# Minibinder variants against Campylobacter jejuni RimO

The target was the MTTase N-terminal domain of ribosomal protein uS12 methylthiotransferase RimO from Campylobacter jejuni subsp. jejuni serotype O:2.

Target sequence: SKLYLMSLGCNKNLVDSEIMLGHLSAYELCDEPSKADVLIVNTCGFIDSAKKESINAILDLHEQRKKDSLLVVTGCLMQRYREELMKELPEVDLFTGVGDYERIDEMILKKTN

Starting minibinder sequence: SLEALIEKRFPSAEEQERMFRENFRYFAKEYLGENPAQADRKIDAVFRKAGADPARVFREIRKVFAANHPDPEEVMRRFMIIARIIARQ

In silico complex, binder last:
């Protein structure tokens, strides 16, 4: 299975993305959203420009992705605005928080089964 | 309503205009390829037509995207999602 990961914002998100990738080692990383089976957006919400970048990235990836792929949104924007984002972004298959990145593989498997 | 959230979070016209300007600058760059000066001229025209009423400001912004982008309703949807998140903070 192929994995596309987009990490937005600060160095903390880059570290968190590396931790998530360590738990997703069975996936082949790819740089084309249209070929990925799982797409993860690690969002940022500390400043307004990062919020804008995060929302646009999520919806752009949805437009590019395969129909049967899984779109996963995580990171601090999701943590802070979970209920609003779940309501406004029905395109997203799985919302996870910053506390979930060590279990991300289990959560993805649950959604695909 | 989104307009009520904006008025509560940004109680002055100046604060509301600053939020709209900053949000519009981002979307103008992303979807219209415009630098801040070009974006500012457009949002200034919006404020001149709409005045201080957030509902009217949204309506005029929608017209800008409709005139300048092939999928203005999607761009506007994203604009409004961002405005809602900012107003909730």

Every structure and every effect on binding reported here was computed rather than measured.

## 1. N23I

Binder N23, in helix 2, rested against target K52. The N23I variant was predicted to perform worse against the target than the starting design. I23 only grazed K52, suggesting that the branched side chain fitted poorly there. N23 stayed.

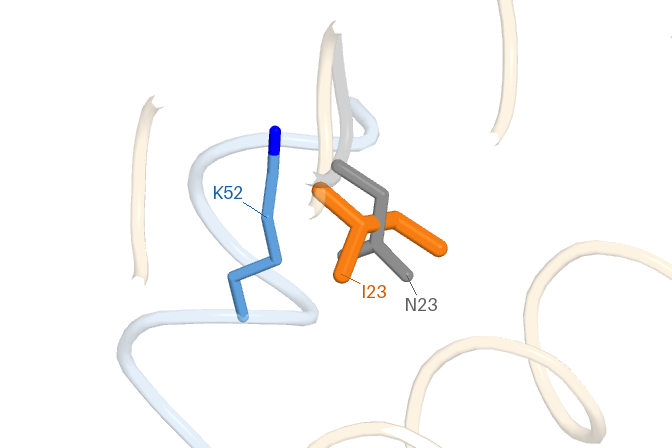
N23I beside target K52, with the old side chain gray, the new one orange and target residues blue. Throughout, dashed lines are the polar contacts of just the one model drawn; the text counts only contacts that most of the models share.

## 2. E30Y

Binder E30, also in helix 2, held its negative charge near target D60. With E30Y, predicted affinity climbed, and the variant became the running best. Y30 hydrogen-bonded to D60 and lay against target N56. Replacing repulsion with these contacts probably outweighed the loss of packing and a salt bridge between binder R84 and target E84.

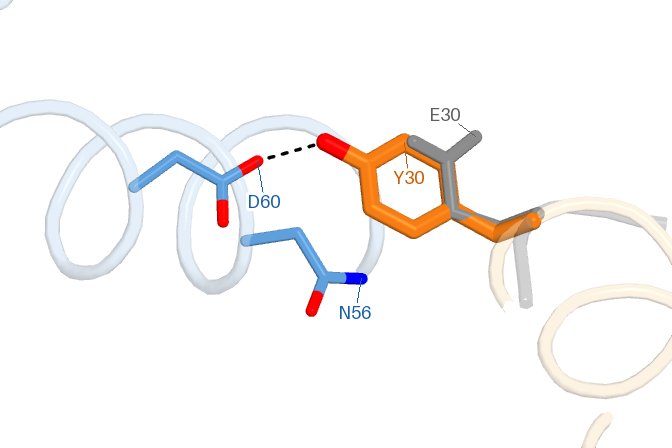
E30Y with target N56 and D60.

## 3. I85L

Binder I85, in helix 5, touched target I55 and Y81. Introducing I85L increased computed affinity, and the swap was carried forward. The leucine kept both contacts, reached target L85 and added a backbone hydrogen bond with Y81. Branching farther from the backbone apparently suited this hydrophobic patch.

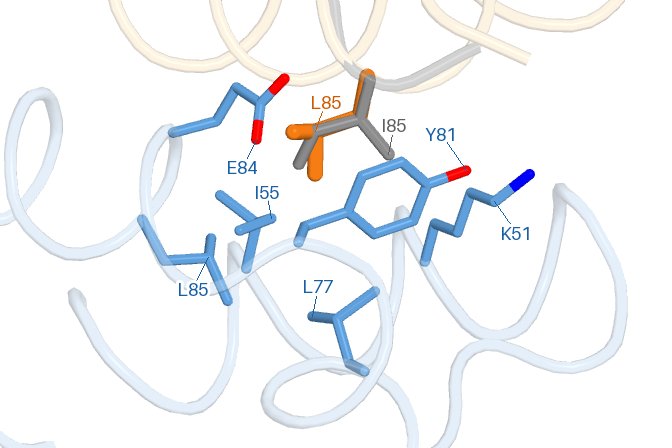
I85L among target I55, L77, Y81 and L85.

## 4. R77E/I81L/R88M

In binder helix 5, R77 formed a salt bridge with target E91 and hydrogen-bonded to the backbone of target E88. Binder I81 touched target I55 and E88, while binder R88 lay against target E84 and paired with its charge. The predicted effect of R77E/I81L/R88M was much weaker binding, so all three were dropped.

The variant could not be placed reliably on the target. An acid facing E91 was a plausible cause, although no swap was tested alone.

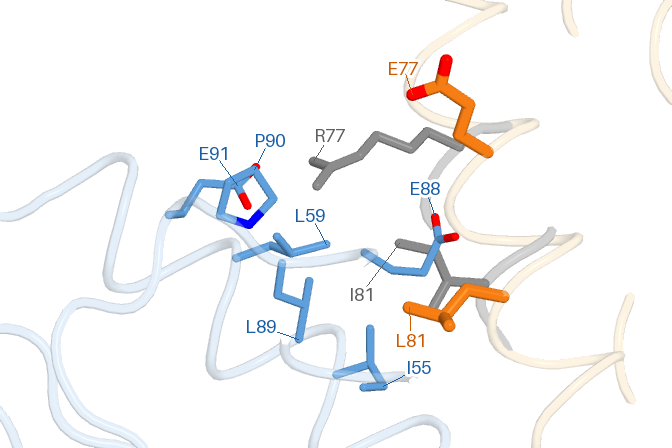
I81L and R77E near target I55, E88 and E91.

## 5. R78V

Binder R78, in helix 5, lay across target L59 and formed salt bridges with target D60 and E63. On this prediction, R78V made binding far weaker, and R78 was retained. No dependable bound arrangement emerged, probably because a short, neutral valine could pair with neither acid.

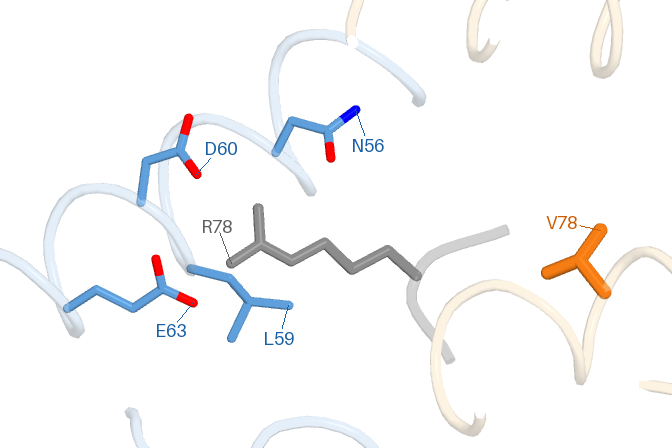
R78V laid onto the earlier design's pose, near target L59, D60 and E63.

## 6. R88G

Binder R88, at the end of helix 5, met target E84 through packing and a salt bridge. When R88G went into the binder, modelled affinity fell, and the swap was discarded. Glycine made no lasting target contact, and binder L85 lost its backbone hydrogen bond with target Y81. Removing the side chain may have both cost packing and loosened the helix end.

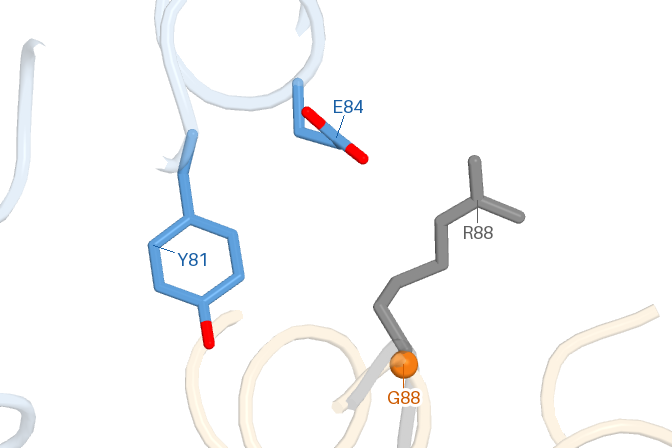
R88G with target Y81 and E84.

## 7. Y26D

Binder Y26, in helix 2, leaned on target K52 and hydrogen-bonded to the backbone of target E53. The Y26D variant was predicted to perform far worse than the running best, so Y26 stayed.

D26 formed a salt bridge with K52, but binder E22 and N23 lost their contacts with that lysine, and binder Y30 stopped packing against target N56. The ring seemed to support neighbouring contacts in a way that one charge pair could not.

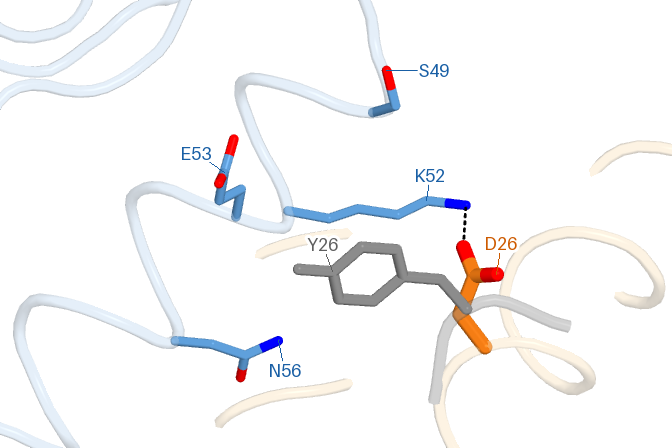
Y26D near target K52, E53 and N56.

## 8. I82V

Binder I82, in helix 5, sat against target K52 and I55. With I82V, computed affinity climbed, giving a new running best. Valine kept both contacts, while binder F27 now reached target N56 and binder L85 reached target L77. Trimming one methyl group may have let the surrounding surfaces settle closer.

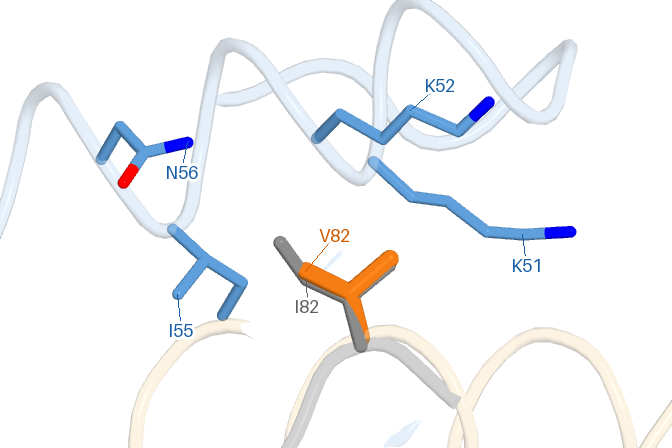
I82V near target K52, I55 and N56.

## 9. Y30T

Binder Y30 touched target N56 and hydrogen-bonded to target D60. Introducing Y30T decreased predicted affinity, and the tyrosine was kept. T30 had no consistent target partner, and binder F27 also lost contact with N56. Threonine offered a hydroxyl too, but was probably too short to deliver it.

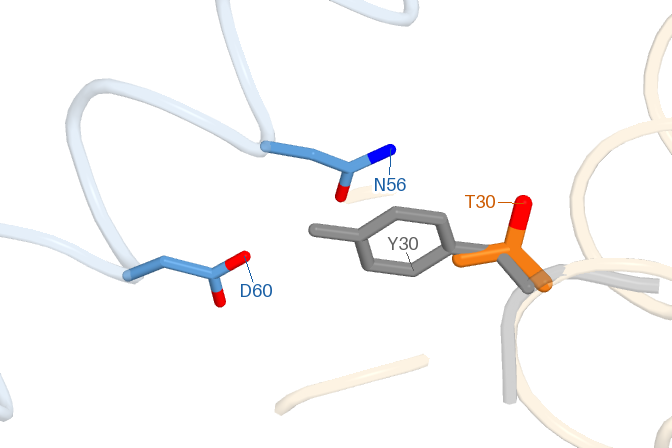
Y30T with target N56 and D60.

## 10. R78Q

Binder R78 still covered target L59 and bridged to target D60 and E63. The expected effect of R78Q was far weaker binding, which left the running best unchanged. As with valine, the bound position was uncertain. A longer, polar replacement did not suffice, suggesting that the site depended on arginine's charge, its reach or both.

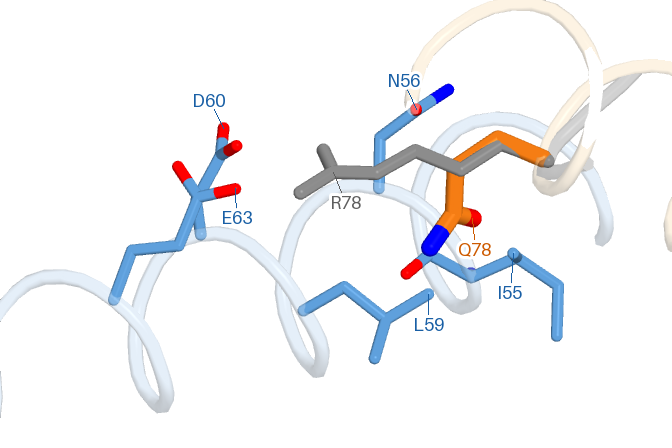
R78Q laid onto the earlier design's pose, near target L59, D60 and E63.

## 11. L85F

Binder L85 nestled among target I55, L77, Y81 and L85, with a backbone hydrogen bond to Y81. On this prediction, L85F made binding weaker, so leucine remained.

F85 lost target L77 but touched target E84, and its backbone hydrogen bond shifted to target K51. Binder Q89 gained one with Y81. The larger ring possibly fitted the hydrophobic patch less well, although the contacts alone did not clearly explain the decline.

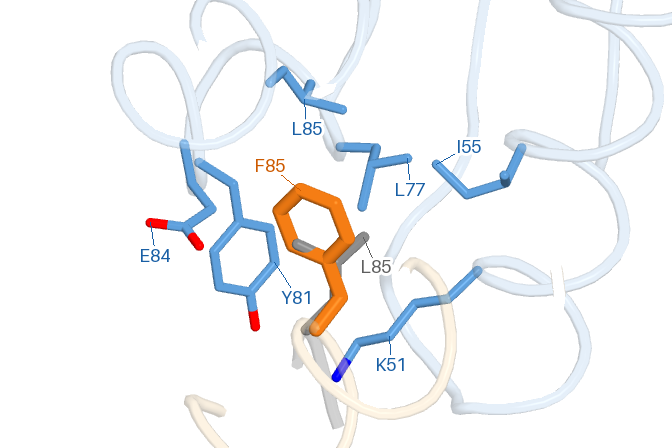
L85F among target K51, I55, L77, Y81, E84 and L85.

## 12. E22D/Q89N

Binder E22, in helix 2, made a backbone hydrogen bond with target K52. Binder Q89, in the terminal loop, only brushed target K51, R80 and Y81. When E22D/Q89N went in, predicted affinity rose, and both swaps joined the running best.

D22 kept the hydrogen bond and added a salt bridge with K52, despite lying near the like charge of target D48. N89 made a backbone hydrogen bond with R80. Either shorter side chain could have helped, and this variant did not separate them.

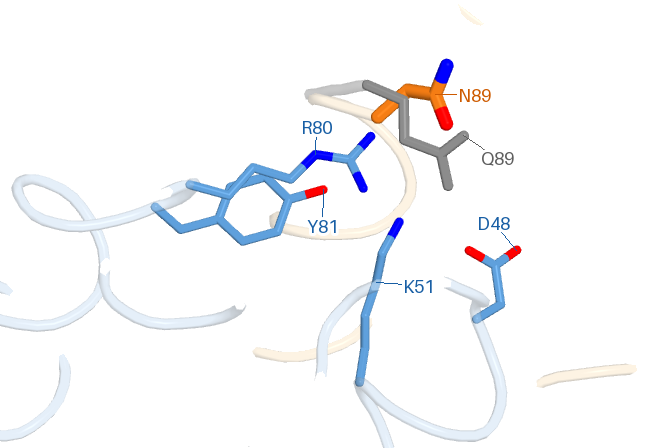
Q89N near target K51, R80 and Y81.

## 13. F27M/I81T

Binder F27, in helix 2, touched target N56, and binder I81, in helix 5, lay against target I55 and E88. The F27M/I81T variant was predicted to perform far worse than the running best and was set aside. It gave no trustworthy bound structure. Losing the ring or placing a polar group beside I55 could have undermined packing, but their shares were unknown.

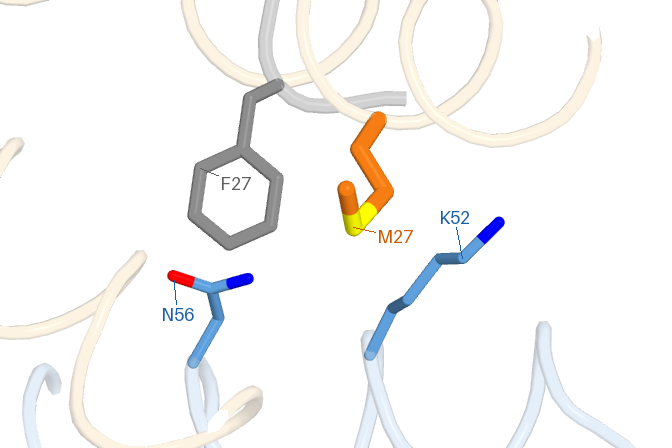
F27M laid onto the earlier design's pose, with target K52 and N56.

## 14. Y31F/E74N/R88L

Binder Y31, in helix 2, touched and hydrogen-bonded to target N56. In helix 5, binder E74 sat near the like-charged target E63, while binder R88 lay against target Y81 and E84, forming a salt bridge with the latter. With Y31F/E74N/R88L, modelled affinity climbed, and all three were carried forward.

F31 and L88 preserved the packing without the polar bonds. N74 hydrogen-bonded to E63, and binder R78 gained a hydrogen bond to N56. Relief of repulsion at E63 was plausible, but no single swap could be credited.

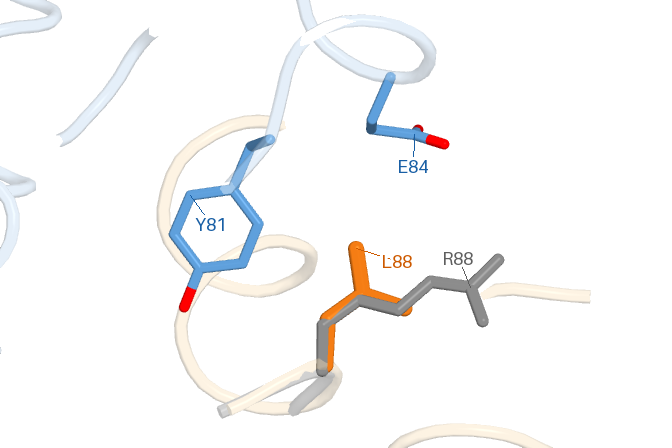
R88L with target Y81 and E84.

## 15. D22E

Binder D22 held target K52 through a backbone hydrogen bond and a salt bridge. Introducing D22E left predicted affinity about unchanged, so D22 stayed. E22 kept only the hydrogen bond. The salt bridge therefore seemed to add little, hinting that Q89N had mattered more in variant 12.

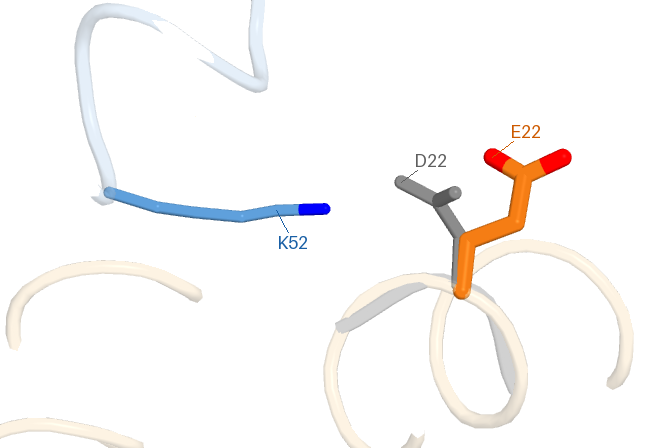
D22E beside target K52.

## 16. Y30R

Binder Y30 rested on target N56 and D60 and hydrogen-bonded to D60. The computed effect of Y30R was binding neither appreciably stronger nor weaker, and Y30 was retained. R30 still touched N56 and formed a salt bridge with D60. Either side chain apparently had the reach and chemistry to engage both residues.

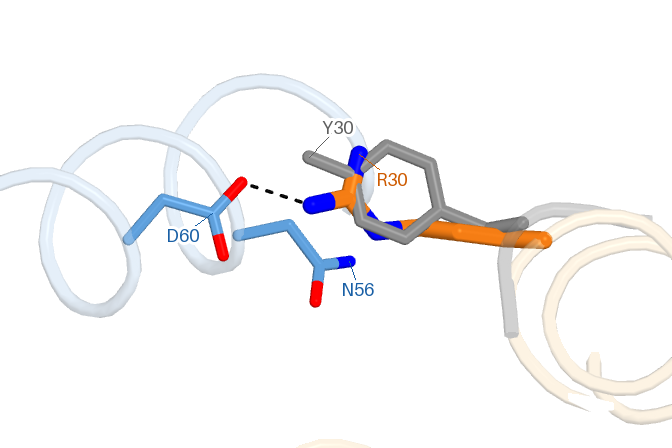
Y30R with target N56 and D60.

## The best design and what the target favors

The overall best was variant 14, which carried E22D/E30Y/Y31F/E74N/I82V/I85L/R88L/Q89N. It was predicted to bind far better than the start, with a confidently modelled interface.

Final sequence: SLEALIEKRFPSAEEQERMFRDNFRYFAKYFLGENPAQADRKIDAVFRKAGADPARVFREIRKVFAANHPDPENVMRRFMIVARLIALN

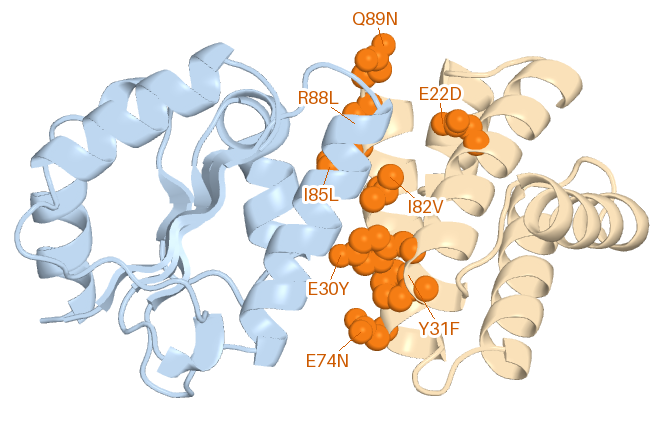
The final complex, with the target pale blue, the binder pale orange and side chains that differ from the start as orange spheres.

The predictions favored positive charges or hydrogen-bond donors opposite the target's acids D60, E63 and E91. Binder R78, paired with target D60 and E63, tolerated neither valine nor glutamine. Binder position 30 did best with a long side chain able to engage D60, either tyrosine or arginine. Binder N74 and R77 fitted the same pattern, although those positions changed only in combinations.

Around target I55, the predictions favored hydrophobic fit over bulk: valine at binder position 82 and leucine at 85, beside the retained I81. Along target K52 and N56, the binder's aromatic Y26, F27 and F31 supplied packing, with the clearest evidence for Y26. Binder position 88 appeared to need a side chain that could pack, charged or not, while position 22 accepted either acid.

The predictions argued against acids facing the target's acidic residues, short replacements at binder positions 26, 30 and 78, isoleucine at 23, phenylalanine at 85 and glycine at 88.